Researcher: The target is a Colicin D immunity protein domain-containing protein from Bacteroidota, possibly just one domain of it.

Target sequence: MVSNNIMLLDKIHLQKYIYLLGLFVSNQIDISSFEDLFLKIRREDNYWLSGLFNNKIGKVLDSLFLDVDEYTPDCLFDPNNKFTINETELKKRASESLNTLKKII

Starting minibinder: QISKSDIIKALIASVKKRIKATGDPEFDIRAIILMAVFAEELRDGDEGEEEIYERTEEKLEELDEELDKYRKRKRRRRREED

In silico complex, binder last:
């Protein structure tokens, strides 16, 4: 059993990601805007970068970050890598992340 | 008896009710980030429950004022376009 309980501050610091994911999954913002805002928010997020999210939440967010990074055009530089993510797959993974985070909180 | 945790939970609920899609996701995200920073300050601070309650009410009033200003500007802009 994971010994970490969901802290109140975890829920508070998740709200911006839940909101942003909701906009993307519901097509209220396009993928370029989602990518830009997500990376900007993460870059400024000392709570995430200092490892303060509980382990379960942190794993979801870290996986989402890697998915966003794999989507970028610069991720296509390696022609031998067949596992780059297109927009449809990113939307699917974003939706799955959103559902998981909502169940956690 | 009201705990610090209970006050912070009330803050989350109040911000969630106040944050609606304004048509400007950067504004909404900024409001959420400011709330999160304020909640961290409350948790890390040395203040008593009464002071935390007062500061929380003041912060929510400030958010309400900013949201009202934003809504008035948006309504005026839309009317001028018609």
């Amino acid at each position: 059993m994971v010994s970490n309980n969901i802290m109140l501050l975890d829920k508070i610091h998740l709200q911006k990601y839940i909101y942003l994911l909701g906009l993307f999954v519901s097509n209220q913002i396009d993928i370029s805007s989602f990518e830009d805002l997500f990376l900007k928010i993460r870059r400024e997020d000392n709570y995430w970068l200092s490892g303060l999210f509980n382990n379960k939440i942190g794993k979801v967010l870290d996986s989402l970050f890697l998915d966003v990074d794999e989507y970028t055009p610069d991720c296509l530089f390696d022609p031998n890598n067949k596992f780059t993510i297109n927009e449809t797959e990113l939307k699917k993974r974003a939706s799955e992340s959103l559902n998981t985070l909502k169940k956690i909180i | 008896q009201i705990s610090k945790s209970d006050i912070i939970k009330a803050l989350i609920a109040s911000v969630k009710k106040r944050i609606k899609a304004t048509g400007d996701p950067e504004f909404d995200i900024r409001a959420i980030i400011l709330m999160a920073v304020f909640a961290e300050e409350l948790r890390d601070g040395d203040e008593g429950e009464e002071e935390i309650y007062e500061r929380t009410e003041e912060k929510l009033e400030e958010l309400d004022e900013e949201l009202d200003k934003y809504r008035k500007r948006k309504r005026r802009r839309r009317r001028e376009e018609d």

Modeller: All the structures and outcomes here are computer predictions, and none has been confirmed by experiment.

Researcher: The first design is I29T. Binder I29, in helix 2, rests against the target's Y19, L20 and I41. What does threonine do there?

Modeller: The modelled interaction gets much weaker, and the binder can no longer be placed with confidence. Threonine is smaller and carries a hydroxyl, so it probably fills this hydrophobic patch poorly. The starting design remains the parent sequence, the best so far and the base for the next substitution.

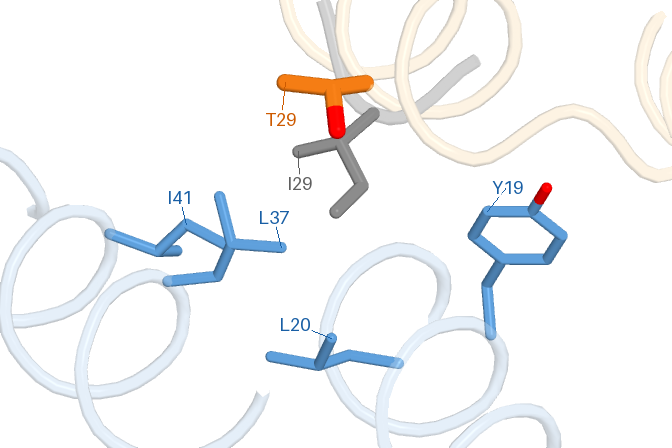
I29T overlaid on the parent's pose near target Y19, L20, L37 and I41, with the old side chain gray, the new one orange and target residues blue. Each close-up shows one of several predicted models, with close polar atoms joined by dashes; only those that persist from model to model count as bonds in the text.

Researcher: What about M35Y? That helix 2 methionine only grazes the target's I12 and Q15.

Modeller: The modelled interface deteriorates sharply, leaving no reliable pose, and M35 stays. A rigid aromatic ring may not fit where a flexible chain can tuck itself away.

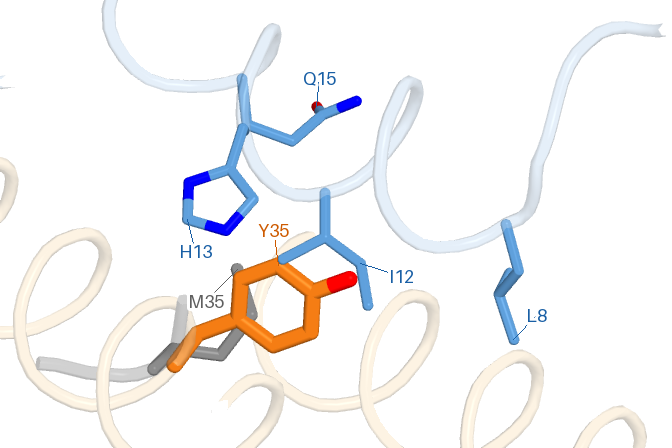
M35Y overlaid on the parent's pose, with target L8, I12, H13 and Q15.

Researcher: Binder A36, next along the helix, lies against target H13. How does A36Y fare?

Modeller: The modelled interaction is far weaker, with no dependable placement, so the substitution is dropped. An alanine in contact suggests that the helices approach closely here, probably too closely for tyrosine.

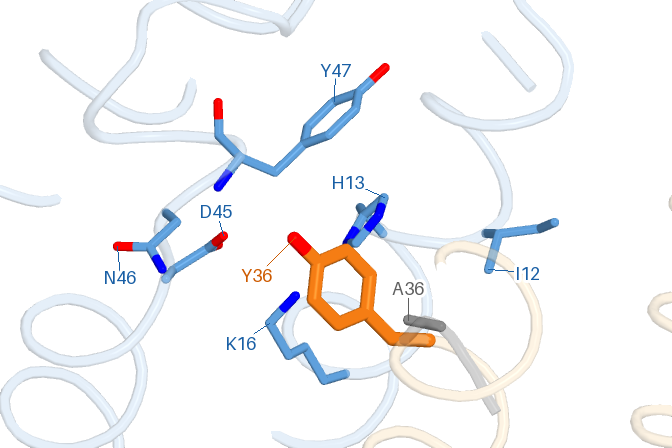
A36Y overlaid on the parent's pose, with target I12, H13, K16, D45, N46 and Y47.

Researcher: In helix 1, the binder's K16 just brushes target Q15. What happens with K16Q?

Modeller: The modelled interface is essentially unchanged, and the parent sequence stands. The glutamine does form a hydrogen bond with Q15, but such a bond may do little more than replace the ones both amides would make with water.

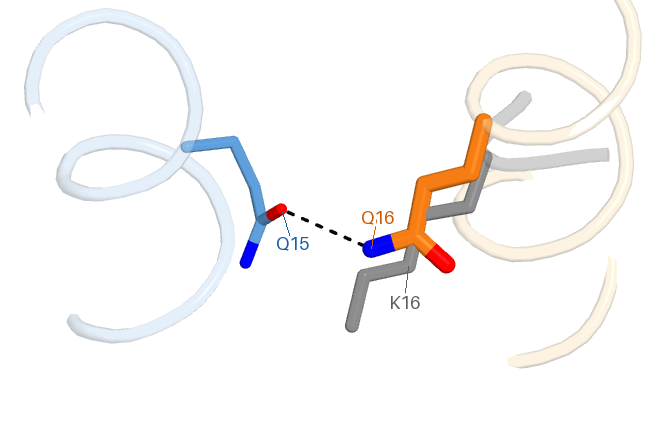
K16Q beside target Q15.

Researcher: Back at the binder alanine facing target H13, what does A36L do?

Modeller: It makes the modelled interaction much weaker, and the pose becomes uncertain. Leucine and tyrosine differ in shape and polarity but are both far larger than alanine, so lack of room is the likely common cause. A36 stays.

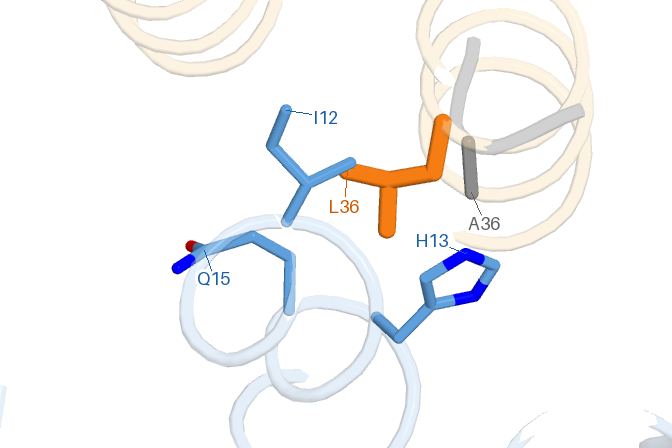
A36L overlaid on the parent's pose, with target I12, H13 and Q15.

Researcher: And K16L, at the binder lysine that skims target Q15?

Modeller: The modelled interface improves greatly, and this design becomes the parent sequence. Leucine itself still only skims Q15, although binder I29 picks up a contact with target L37. The local contacts don't explain so large a gain. Since glutamine also removes the charge without helping, leucine's hydrophobicity may be what counts, perhaps by settling the binder's helices against each other.

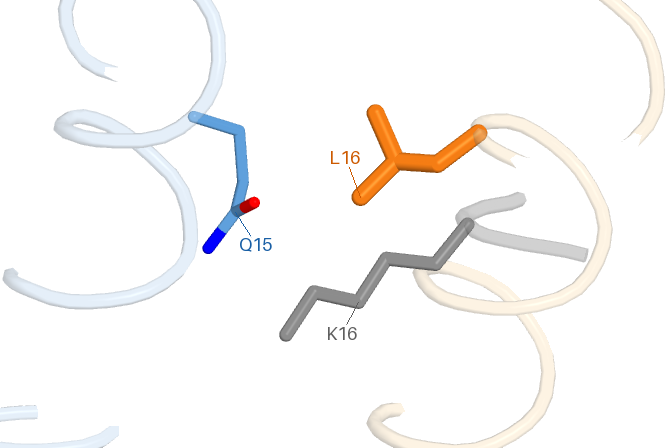
K16L beside target Q15.

Researcher: With L16 in place, consider I33Q. The isoleucine, in binder helix 2, leans on the target's K16.

Modeller: The modelled interaction gets weaker, so I33 is retained. Glutamine keeps the packing and adds a hydrogen bond to that lysine, and binder I29 regains a contact with target L20 that the parent sequence lacks. Isoleucine's shape may suit the lysine's hydrocarbon stem well enough that a polar bond cannot make up for losing it.

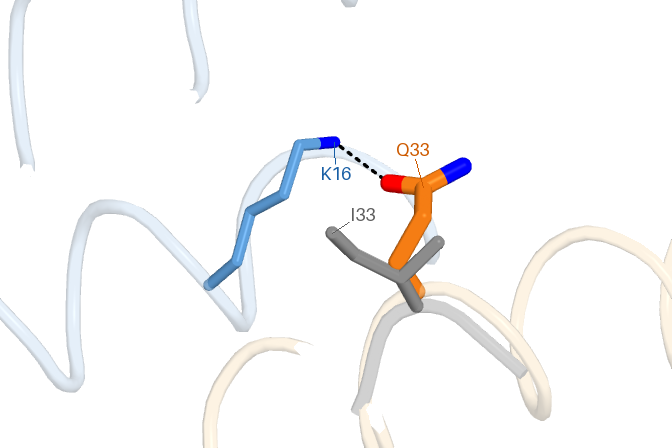
I33Q beside target K16.

Researcher: Binder I29 now sits against target Y19, L37 and I41. What comes of I29L?

Modeller: Here the modelled interaction gets stronger, and L29 joins L16 in the parent sequence. Leucine keeps those partners and also reaches the target's K16. Taken with the threonine result, this suggests that the site favors a sizeable hydrophobic side chain, and that branching farther from the backbone fits it better.

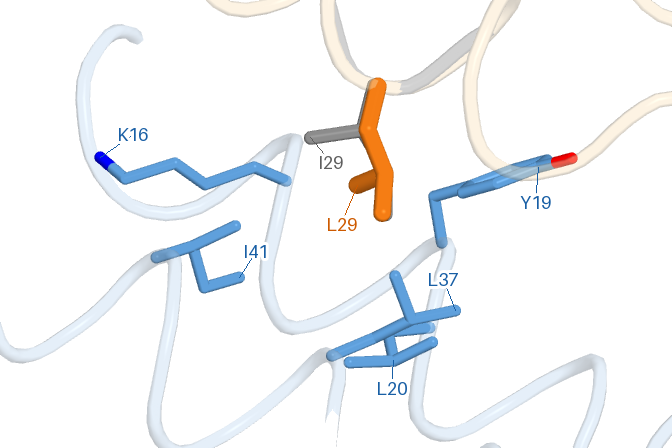
I29L with target K16, Y19, L20, L37 and I41.

Researcher: How about I8E? In binder helix 1, I8 nestles against the target's L8 and I12.

Modeller: The modelled interface deteriorates badly, and no trustworthy pose emerges. Glutamate would put a charge against hydrocarbon side chains that cannot compensate it for lost water, which is the probable cost. I8 stays.

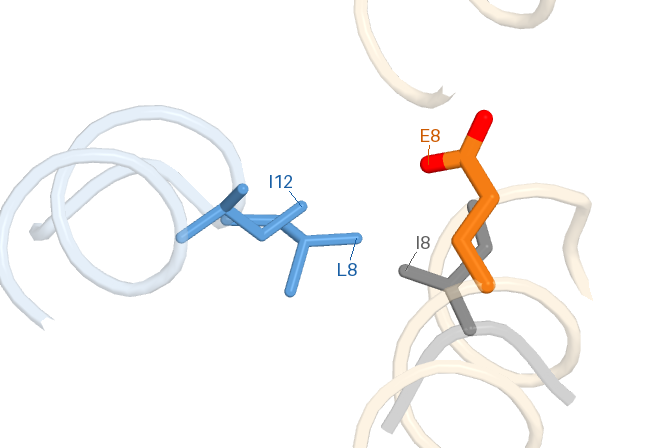
I8E with target L8 and I12.

Researcher: Binder D28, in helix 2, both touches target Y19 and hydrogen bonds to it. What is the effect of D28I?

Modeller: A much weaker modelled interaction, so it is not kept. Isoleucine still touches Y19, but the hydrogen bond is gone and the binder shifts. Binder I8 loses target I12, while binder I12 and M35 both lose target Q15. The aspartate's bond plausibly helps hold the whole binder in register.

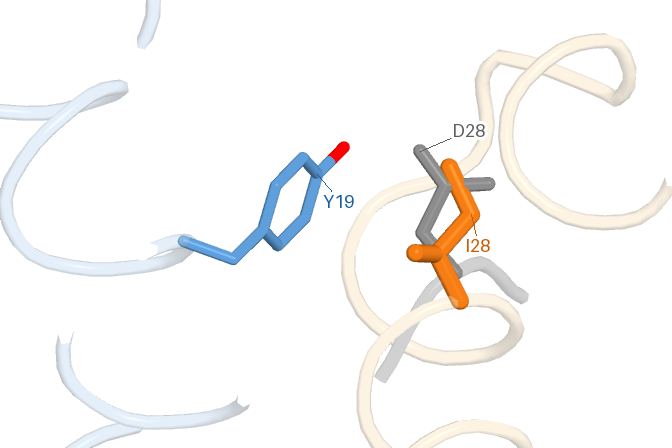
D28I beside target Y19.

Researcher: What does A39I do? This helix 2 alanine meets the target's I12.

Modeller: The modelled interface gets far poorer, without a convincing placement, and the alanine stays. The neighbor is hydrophobic, but a bulky, branched side chain probably pushes the helices apart, much as larger residues seem to at binder position 36.

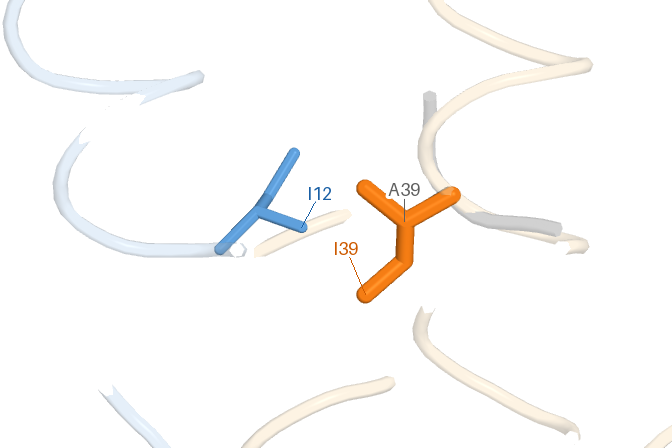
A39I overlaid on the parent's pose, with target I12.

Researcher: D24 lies in a binder loop and makes only glancing contact with target Y19. And D24N?

Modeller: The modelled interaction holds about level, and the parent sequence is unchanged. Asparagine makes the same faint contact, while binder M35 slips off target Q15. The charge at this peripheral position seems to matter little.

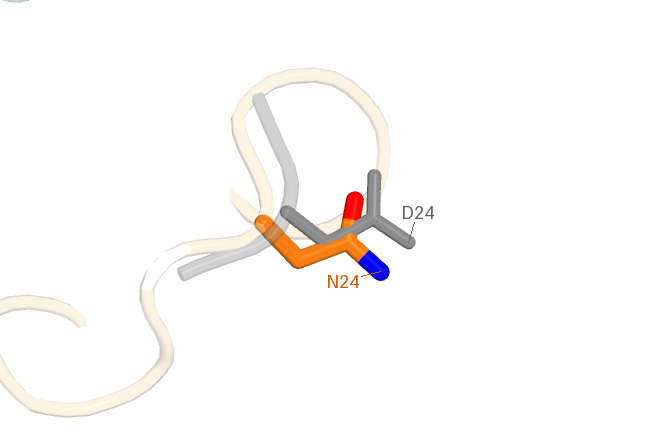
D24N, with no target residue near enough to be drawn.

Researcher: Binder I32, in helix 2, lies across the target's Q15, K16 and Y19. How does I32V turn out?

Modeller: The modelled interface deteriorates severely, and the binder has no well-defined position. Valine is just one carbon smaller, so the fit here appears very exact, with isoleucine's extra reach needed to fill the space among those residues. I32 stays.

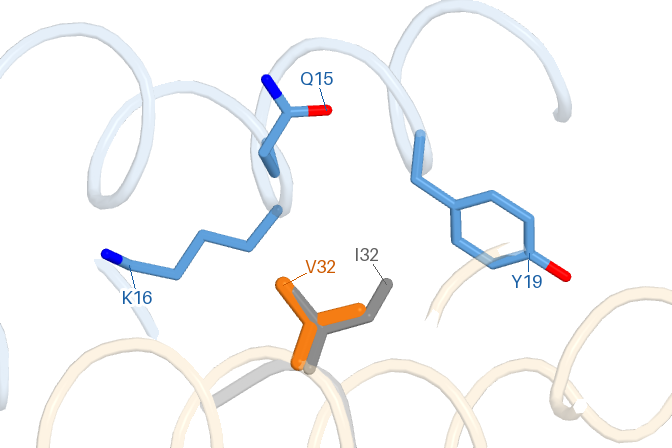
I32V with target Q15, K16 and Y19.

Researcher: What about I33L, at the binder isoleucine resting on target K16?

Modeller: The modelled interaction becomes much weaker, and the substitution is set aside. Leucine still rests on K16. Elsewhere, binder E26 gains a salt bridge with target K40 and binder A36 a contact with target H13, while binder M35 loses target Q15. These changes don't account for the drop. As glutamine also does worse, the position may depend on isoleucine's branching close to the backbone.

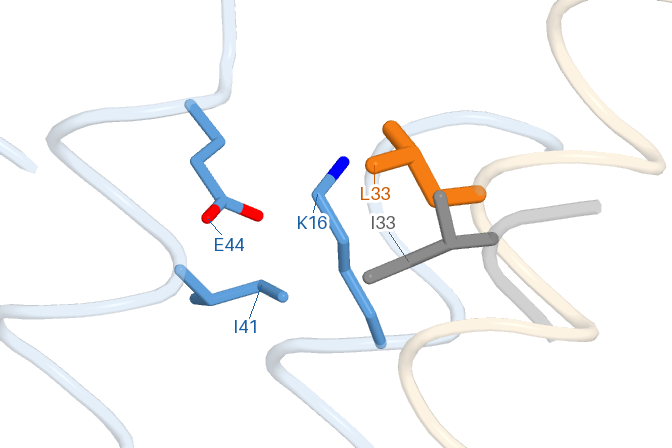
I33L with target K16, I41 and E44.

Researcher: Take D28T, replacing the binder aspartate that touches and hydrogen bonds to target Y19.

Modeller: The modelled interface suffers a large deterioration, with no credible pose, so D28 remains. Threonine can form hydrogen bonds, but its short, neutral hydroxyl may not stand in for a carboxylate. Like isoleucine, it also branches close to the backbone, which could add to the trouble in both designs.

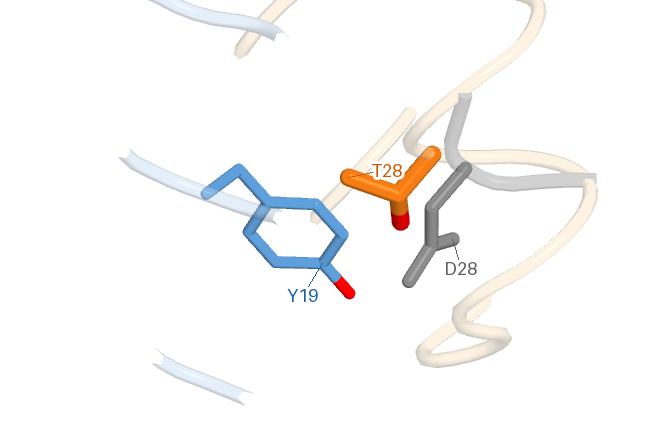
D28T beside target Y19.

Researcher: Binder E40, in helix 2, contacts target L9 and hydrogen bonds to target H13. What follows from E40G?

Modeller: The modelled interaction gets weaker, and E40 is kept. Glycine hardly reaches L9 and makes no bond to H13, and binder M35 loses target Q15. The missing side chain is the likely cause, though glycine may also loosen the helix.

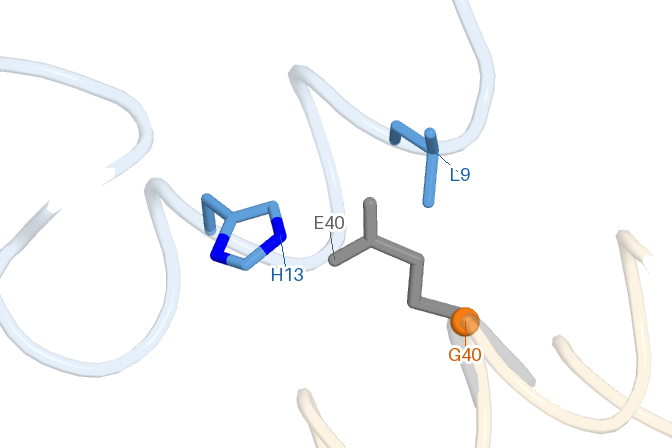
E40G with target L9 and H13.

Researcher: Near the start of binder helix 2, P25 sits against target L23. What does P25R give?

Modeller: A far weaker modelled interaction and no secure placement, so the proline stays. Its compact, nonpolar ring suits both a leucine neighbor and the first turn of a helix, and a long, charged arginine probably serves neither role as well.

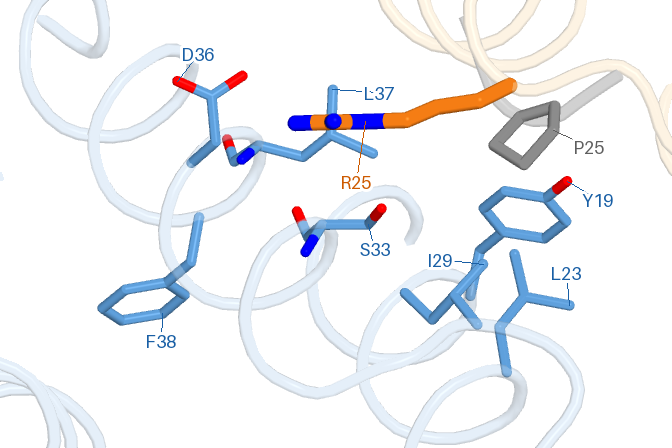
P25R overlaid on the parent's pose, with target Y19, L23, I29, S33, D36, L37 and F38.

Researcher: And I32T, at the binder isoleucine spanning target Q15, K16 and Y19?

Modeller: The modelled interface deteriorates steeply, the pose is unresolved, and the parent sequence carries on. Threonine is about as small as valine and adds polarity. Both results point to a need for isoleucine's full nonpolar bulk.

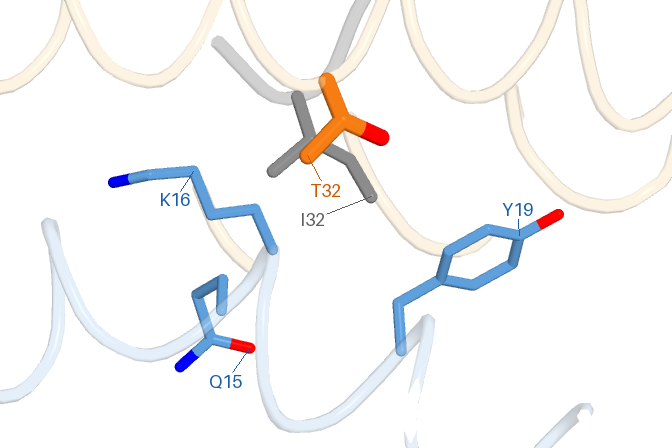
I32T overlaid on the parent's pose, with target Q15, K16 and Y19.

Researcher: Toward the far end of binder helix 2, R43 contacts target L9. How does R43H do?

Modeller: The modelled interface improves, and the substitution enters the parent sequence. Histidine keeps L9, adds packing against target N5 and L8, and hydrogen bonds to the backbone of N5. Its compact ring probably sits against this end of the target helix more snugly than a long, flexible arginine.

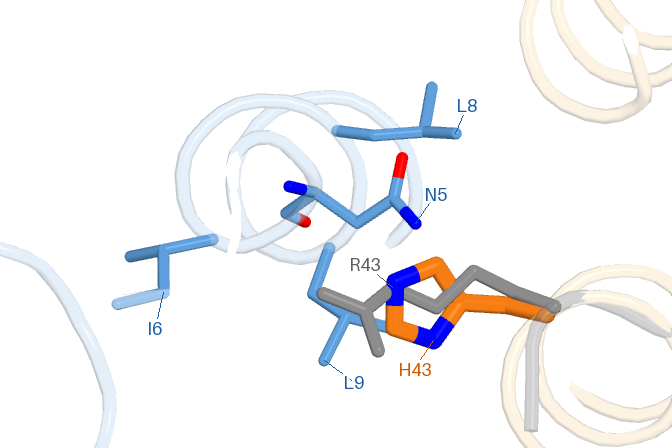
R43H with target N5, I6, L8 and L9.

Researcher: Which design is best overall?

Modeller: The one combining K16L, I29L and R43H. Its modelled interaction is much stronger than the starting design's, and its interface is confidently predicted.

Final sequence: QISKSDIIKALIASVLKRIKATGDPEFDLRAIILMAVFAEELHDGDEGEEEIYERTEEKLEELDEELDKYRKRKRRRRREED

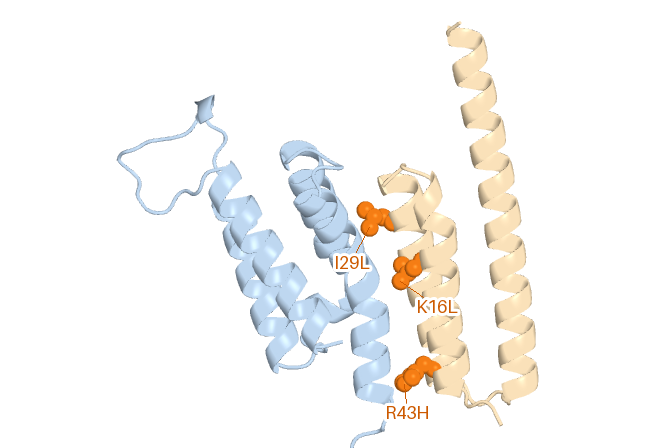
The whole final complex, with the target pale blue, the binder pale orange and the side chains that differ from the start as orange spheres.

Researcher: So what does this target want from a binder?

Modeller: The predictions favor a close, largely hydrophobic fit along the target helix that runs through L8, I12, K16 and Y19. Binder I8 covers target L8 and I12, and binder I32 spans target Q15, K16 and Y19. Binder position 29 prefers leucine, reaching across to target L37 and I41, whereas position 33 prefers isoleucine against target K16. Binder P25 suits target L23. Leucine is also favored at binder position 16, though it has little direct contact.

The favored polar groups are precisely placed: binder D28 bonding to target Y19, binder E40 to target H13, and binder H43 to the backbone of target N5.

The predictions argue against enlarging binder A36 or A39, putting tyrosine at 35, shrinking I32, or giving up D28 or E40. They also disfavor the polar or charged replacements tried at binder positions 8, 25, 29, 32 and 33. An added hydrogen bond or salt bridge does not by itself ensure stronger predicted binding, and even leucine and isoleucine are not interchangeable on this surface.